User: A tryptophan sits on a helix at this site, in a chromosome segregation ATPase from Actinopolymorpha, possibly just one domain of it.

The target is: MKAATPTGKAAVCARALAVQNSVGVLTAQDYTKVRNSQQNIAQVQKNLQSLQAVAPPEWKEQIAALSRAVSQLGKAIENLQGQATTAKAWQALGSAAEGVGKSTDNLRQSLSSTCPDLREGLAH

The starting minibinder is: MSKIEKLIAEFVSLVDFFRRRRNGNGGFNLSSFDFASMSANGLRFMIRQMRAFIEHLKEEEKQ

In silico complex, binder last:
Amino acid sequence: MKAATPTGKAAVCARALAVQNSVGVLTAQDYTKVRNSQQNIAQVQKNLQSLQAVAPPEWKEQIAALSRAVSQLGKAIENLQGQATTAKAWQALGSAAEGVGKSTDNLRQSLSSTCPDLREGLAH
Amino acid sequence: MSKIEKLIAEFVSLVDFFRRRRNGNGGFNLSSFDFASMSANGLRFMIRQMRAFIEHLKEEEKQ
Repeated sequence: MKAATPTGKAAVCARALAVQNSVGVLTAQDYTKVRNSQQNIAQVQKNLQSLQAVAPPEWKEQIAALSRAVSQLGKAIENLQGQATTAKAWQALGSAAEGVGKSTDNLRQSLSSTCPDLREGLAH
Repeated sequence: MSKIEKLIAEFVSLVDFFRRRRNGNGGFNLSSFDFASMSANGLRFMIRQMRAFIEHLKEEEKQ
């Protein structure tokens, strides 16, 4: 059943939670294979597109910022698997993970009055 | 030690272990690494990935 109807708050918050959960999956795994990172990146991007479709206009930039941060993390993971011995590759990986965390928290904060059930941060 | 400082120490220890398994001083130099710009979450993610990479190298050595 398609929840494409802007049925208000519940639909937006369910999709925001899905984004948050898929970011959690993305950042919790160890990446020894490129295929695993591509699947997890794609899942986050699909969830972001789903949220974008129902989100009010004031949230669209925060969604886009998270989408860009997730793309940067995907590139850093792929680069690391080919360049694992360089400080630049590991620095890029850490910086990209930081960006995803910050962008996810920024989105959560923007949604906090509408969706109070979203988790704080990704730490735990 | 702070949580960040403990995570930095853990990552440094993993890098040292990784370099030894890659025949010593392979070109990873921690002095060029900018720890001050990183959060605990970024450090944890890097640590997780370094641990996974080290385990991968161990599996290659069993061949």

How do they meet?

Advisor: That tryptophan is the target's Trp90, surrounded by binder Phe28 and Phe33 from a loop, and Gln49 and Met50 from helix 2. Every structure and outcome here comes from prediction, not experiment. Each mutant is compared with the reference, the best design so far, and all mutations are in the binder.

User: What do Phe18→Tyr and Arg44→Glu do?

Advisor: The mutant ranks about the same. On helix 1, Tyr18 rests against target Thr85 as Phe did. Position 44, on helix 2, has no lasting target contact with either charge. Binder Phe33 also reaches target Ala87, but the reference stays.

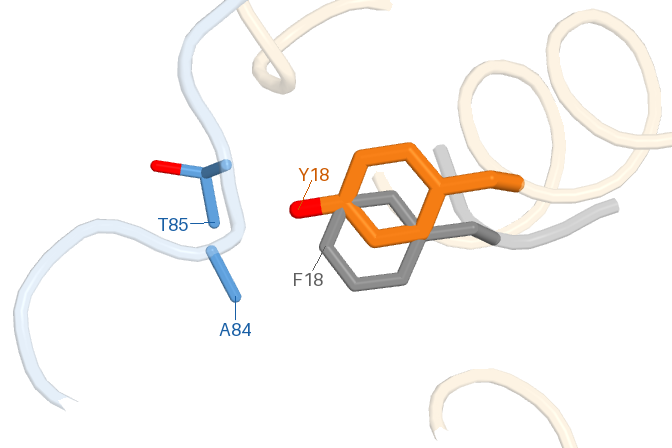
Phe18→Tyr near target Ala84 and Thr85, with the old side chain gray, the new one orange and target residues blue. These views use one predicted model apiece and draw its polar contacts as dashes; the discussion ignores those that don't recur across predictions.

User: And Phe33→His with Met46→Ser?

Advisor: This pair ranks worse. Phe33 lay against target Trp90 and Gln91, and Met46, on helix 2, covered Gly94. Both replacements are smaller and more polar, so lost hydrophobic cover is plausible, but the mutant has no reliable placement to confirm it.

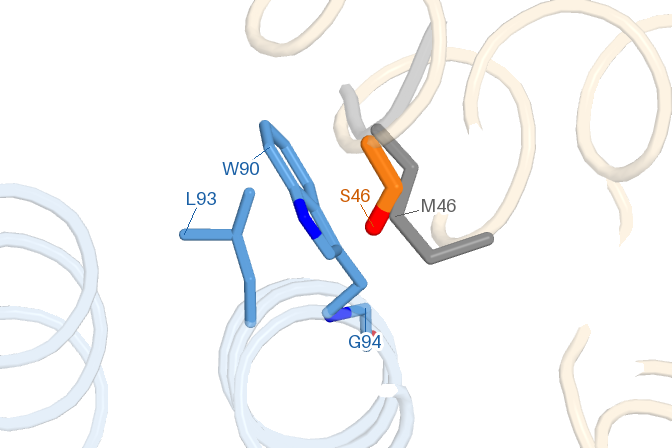
Met46→Ser with target Trp90, Leu93 and Gly94.

User: What about Phe28→Trp and Phe33→Tyr?

Advisor: They rank worse. Phe28 was nestled against target Thr85, Thr86, Ala87 and Trp90, with Phe33 also on Trp90. Larger rings may crowd that patch, though the binder's position becomes uncertain and neither mutation is isolated.

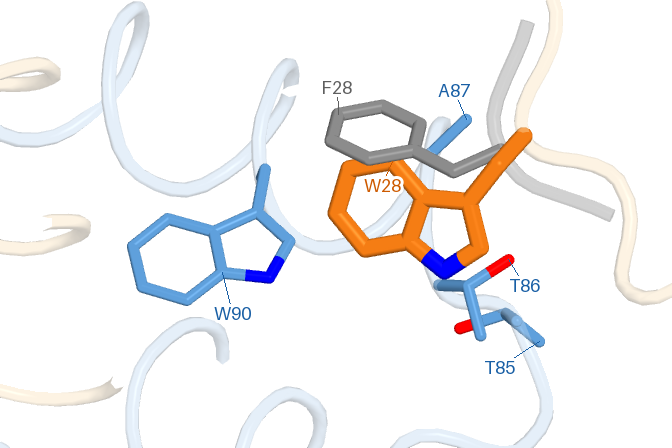
Phe28→Trp with target Thr85, Thr86, Ala87 and Trp90.

User: How does Gln49→Leu fare?

Advisor: It ranks worse. Gln49 hydrogen-bonds to the backbone of target Gln29 and Tyr31 while touching Asp30, Tyr31, Trp90 and Leu93. The mutant cannot be placed with confidence, but a branched hydrocarbon plausibly sits poorly against those polar backbone groups.

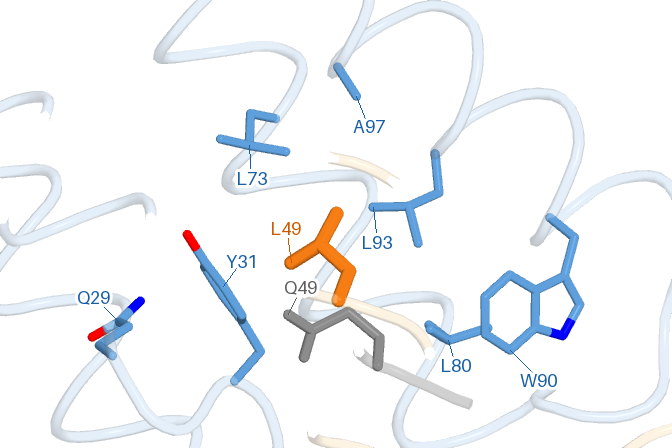
Gln49→Leu with target Gln29, Tyr31, Trp90 and Leu93.

User: What happens with Phe33→Tyr and Arg44→Gln?

Advisor: The result ranks worse, with no dependable model of the complex. Arg44 had no lasting contact and tolerated Glu, so suspicion falls on the hydroxyl of Tyr33 near target Trp90 and Gln91. Tyr33 has not been tried alone, however.

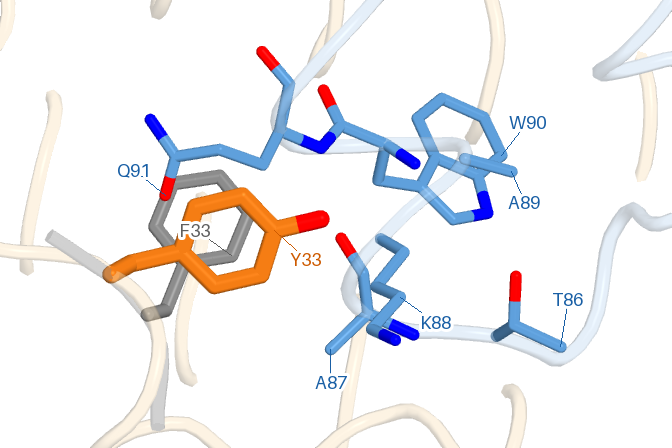
Phe33→Tyr, laid onto the reference's pose, with target Ala87, Trp90 and Gln91.

User: And Arg48→Ser?

Advisor: The ranking hardly moves. Arg48, on helix 2, hydrogen-bonded to the backbone of target Thr27 and Ala28 and lay along Ala28, Gln29 and Asp30. Serine touches only Gln29. Binder Gln49 also trades its backbone hydrogen bonds for one to target Ser37, so the original network seems dispensable.

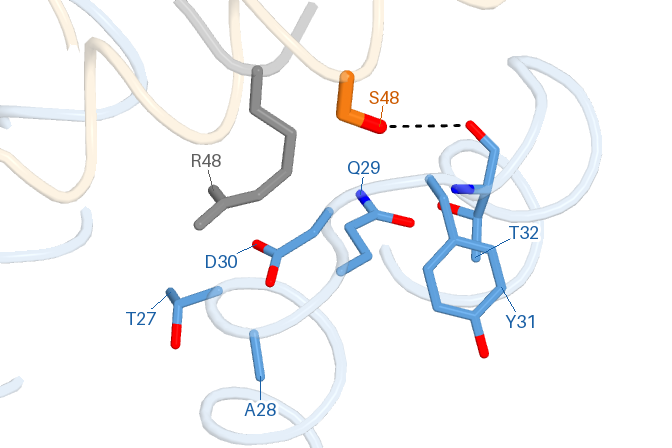
Arg48→Ser with target Thr27, Ala28, Gln29 and Asp30.

User: What does Gln49→Ser do?

Advisor: It ranks level with the reference. Ser49 keeps only the Trp90 contact, and binder Ala52 leaves target Asp30. Since serine also loses the backbone hydrogen bonds, leucine's trouble more likely came from its shape or greasiness.

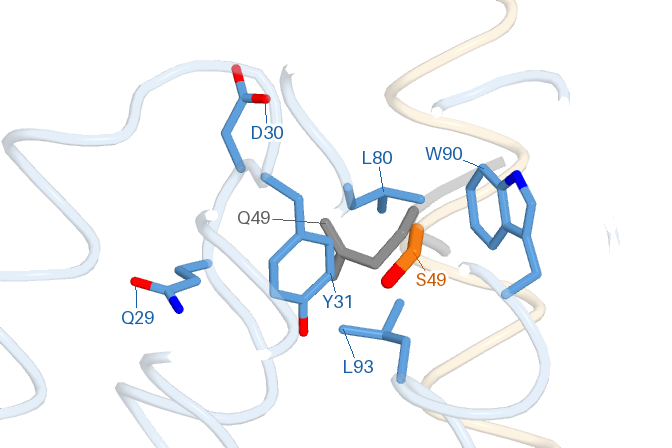
Gln49→Ser with target Gln29, Tyr31, Trp90 and Leu93.

User: How about Phe33→Lys?

Advisor: There is no real change in rank. Lys33 gives up the ring's contacts with target Trp90 and Gln91 and finds no lasting replacement. Perhaps a flexible lysine can escape into solvent where a polar ring cannot. Losing Phe33 evidently does not explain the earlier setbacks by itself.

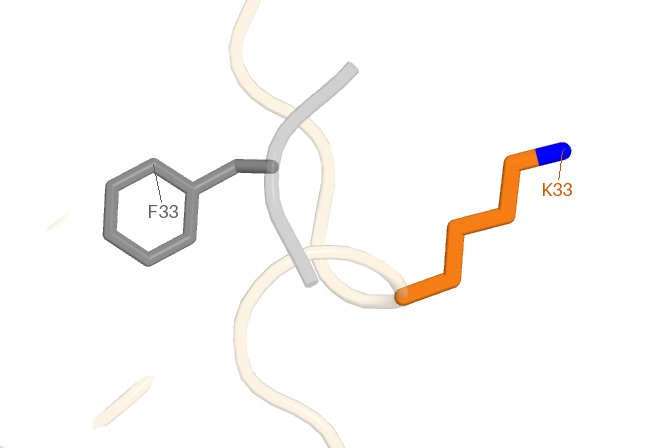
Phe33→Lys, with the old binder laid onto the new pose and no target residue near enough to draw.

User: What about Ser39→Val with Ala52→Leu?

Advisor: That mutant ranks far worse. Ser39, in the loop, hydrogen-bonded to target Glu98 through both backbone and side chain, and Ala52, on helix 2, touched Asp30. Valine lacks the hydroxyl and might distort the loop, but with no trustworthy complex, the cause stays open.

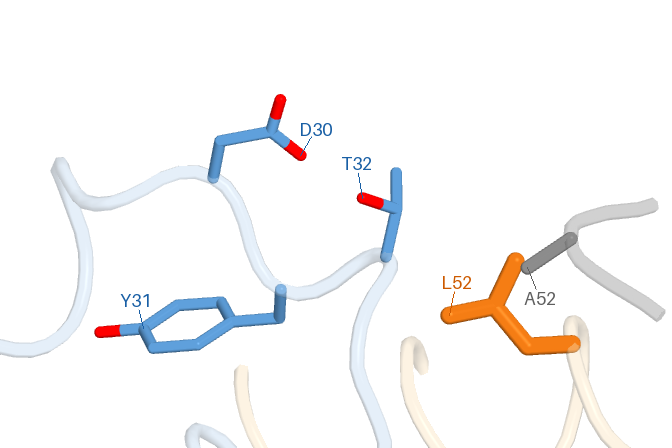
Ala52→Leu with target Asp30, Tyr31 and Thr32.

User: And Phe18→Glu with Met38→Phe?

Advisor: Together they rank better and become the reference. In the loop, Met38 touched only target Gly94, whereas Phe38 spreads across Gln91, Gly94, Ser95 and Glu98. Glycine leaves an open patch on a helix, which suits a flat ring. Glu18 loses Thr85 and Ala52 eases away from Asp30, so Phe38 is the likelier contributor, though it is not isolated.

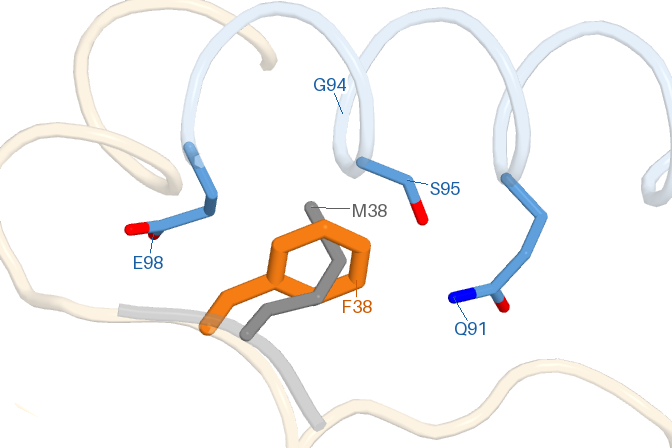
Met38→Phe with target Gln91, Gly94, Ser95 and Glu98.

User: How do Phe38→Met and Met50→Gln fare?

Advisor: They rank far worse, and the binder's placement becomes unreliable. The ring over target Gly94 is gone, and a polar amide replaces the methionine that lay against Trp90. The starting design managed with Met38, which hints that Gln50 does harm, but both may contribute.

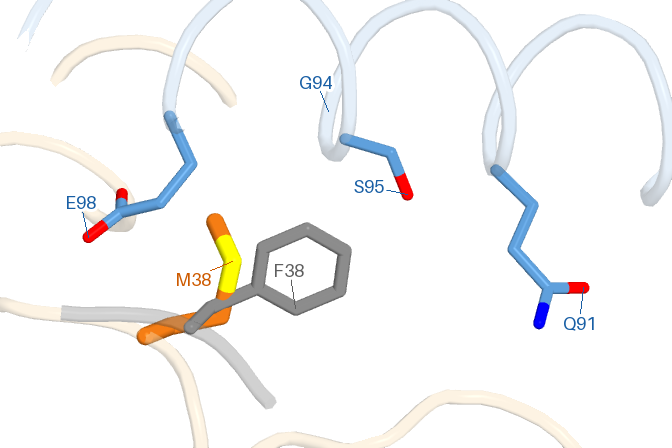
Phe38→Met with target Gln91, Gly94, Ser95 and Glu98.

User: What about Met46→Trp and Ala52→Asn?

Advisor: This mutant also ranks far worse. Met46 fits against target Trp90 and Gly94, while Ala52 only grazes Asp30 and Thr32. A rigid indole may be too large for methionine's space, although no clear complex emerges and Asn52 cannot be excluded.

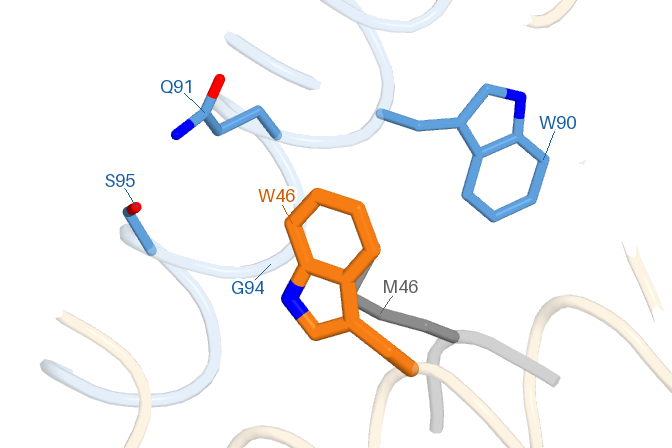
Met46→Trp with target Trp90, Gln91, Gly94 and Ser95.

User: What does Gly42→Ile do?

Advisor: It ranks better and is carried forward. Gly42, on helix 2, only brushed target Glu98, but isoleucine reaches Gly94, Ala97, Glu98 and Leu122, apparently filling a gap. Binder Phe53 gains target Leu80 too. Phe38 loses Glu98, as do the hydrogen bonds from Ser39, so the new nonpolar contact seems to outweigh them.

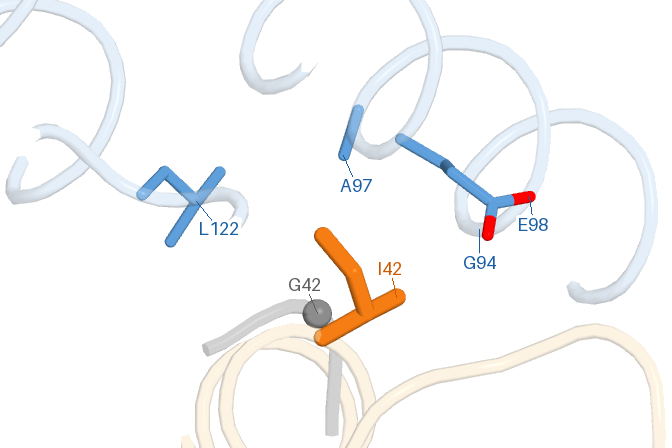
Gly42→Ile with target Gly94, Ala97, Glu98 and Leu122.

User: And Ser37→His with Phe45→Ile?

Advisor: The pair ranks about the same, so the reference stands. In the loop, His37 skims target Gln91 and Glu98 as serine did, plus Ser95. On helix 2, Phe45 sat against Tyr31, Leu93 and Ala97, whereas Ile45 merely grazes Thr27. The contacts do not explain why that loss costs so little.

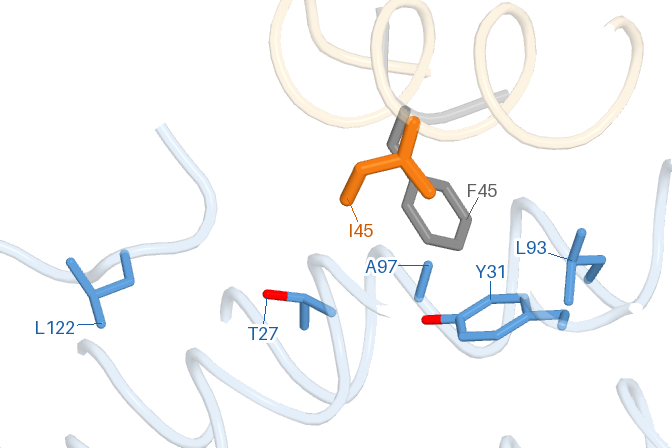
Phe45→Ile with target Thr27, Tyr31, Leu93 and Ala97.

User: How about Asn41→Leu and Phe53→Tyr?

Advisor: These rank worse. On helix 2, Asn41 touched target His124 and hydrogen-bonded to its backbone, and leucine does neither. Phe53 met Tyr31, Thr32, Leu80, Gln81, Ala84 and Trp90, but tyrosine keeps only Ala84 and Trp90. Its hydroxyl may suit that largely nonpolar pocket poorly, though either loss could be responsible.

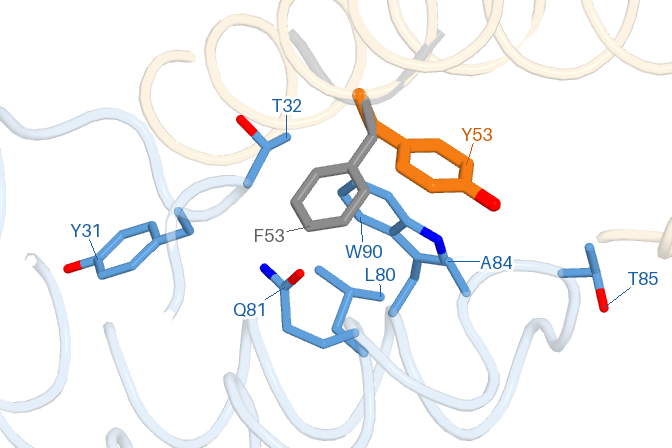
Phe53→Tyr with target Tyr31, Thr32, Leu80, Gln81, Ala84 and Trp90.

User: What happens with Arg19→Ile and Ala52→Phe?

Advisor: The mutant ranks better and becomes the reference. Position 19, on helix 1, has no lasting target contact either way. Phe52 lies against target Asp30, which alanine only skimmed. Binder Phe28 shifts from Thr85 toward Ala87, and Phe38 loses Ser95. The added ring may help, but so might an indirect effect of Ile19. Bulk alone at 52 seems an unlikely cause of the earlier setback with leucine.

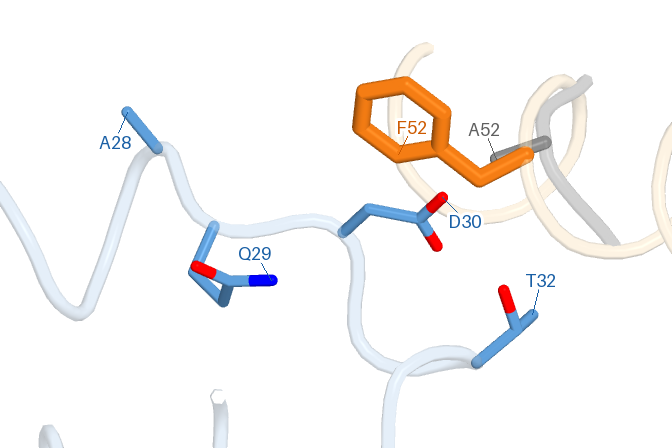
Ala52→Phe with target Ala28, Gln29, Asp30 and Thr32.

User: Which design is best overall?

Advisor: This last reference, carrying Phe18→Glu, Arg19→Ile, Met38→Phe, Gly42→Ile and Ala52→Phe. It ranks far better than the start, and its interface is predicted with confidence.

Its sequence is: MSKIEKLIAEFVSLVDFEIRRRNGNGGFNLSSFDFASFSANILRFMIRQMRFFIEHLKEEEKQ

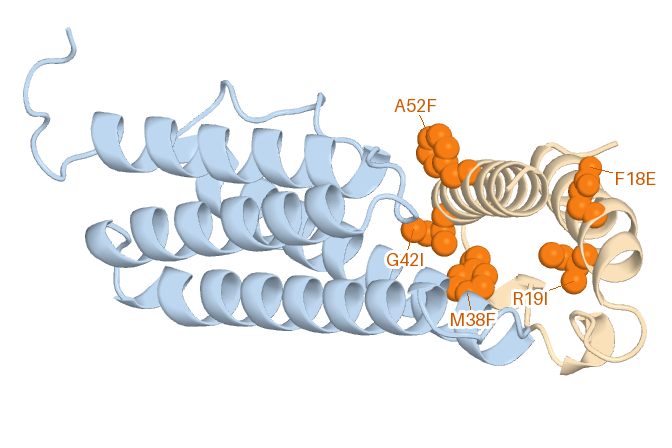
The final complex, with the target pale blue, the binder pale orange and the side chains that differ from the start as orange spheres.

User: So what does this target want from a binder?

Advisor: The predictions favor hydrophobic cover along the target helix from Trp90 to Glu98. Binder Phe28, Met46, Met50 and Phe53 gather around Trp90, Phe38 lies over Gly94, and Ile42 fills the space by Ala97. Phe52 adds a ring against Asp30 in the target's loop. Only Ile42 improves the rank in isolation.

Polar contacts look more negotiable: serine is tolerated at 48 or 49, and the hydrogen bonds to Glu98 can go. Phe33 and Phe45 contact the target but also appear replaceable.

The predictions argue against leucine at 49, where a polar side chain does better. More tentatively, because these come from paired mutations, they disfavor tryptophan at 28 or 46, serine at 46, glutamine at 50, polar rings at 33 or 53, and the combination of Val39 with Leu52.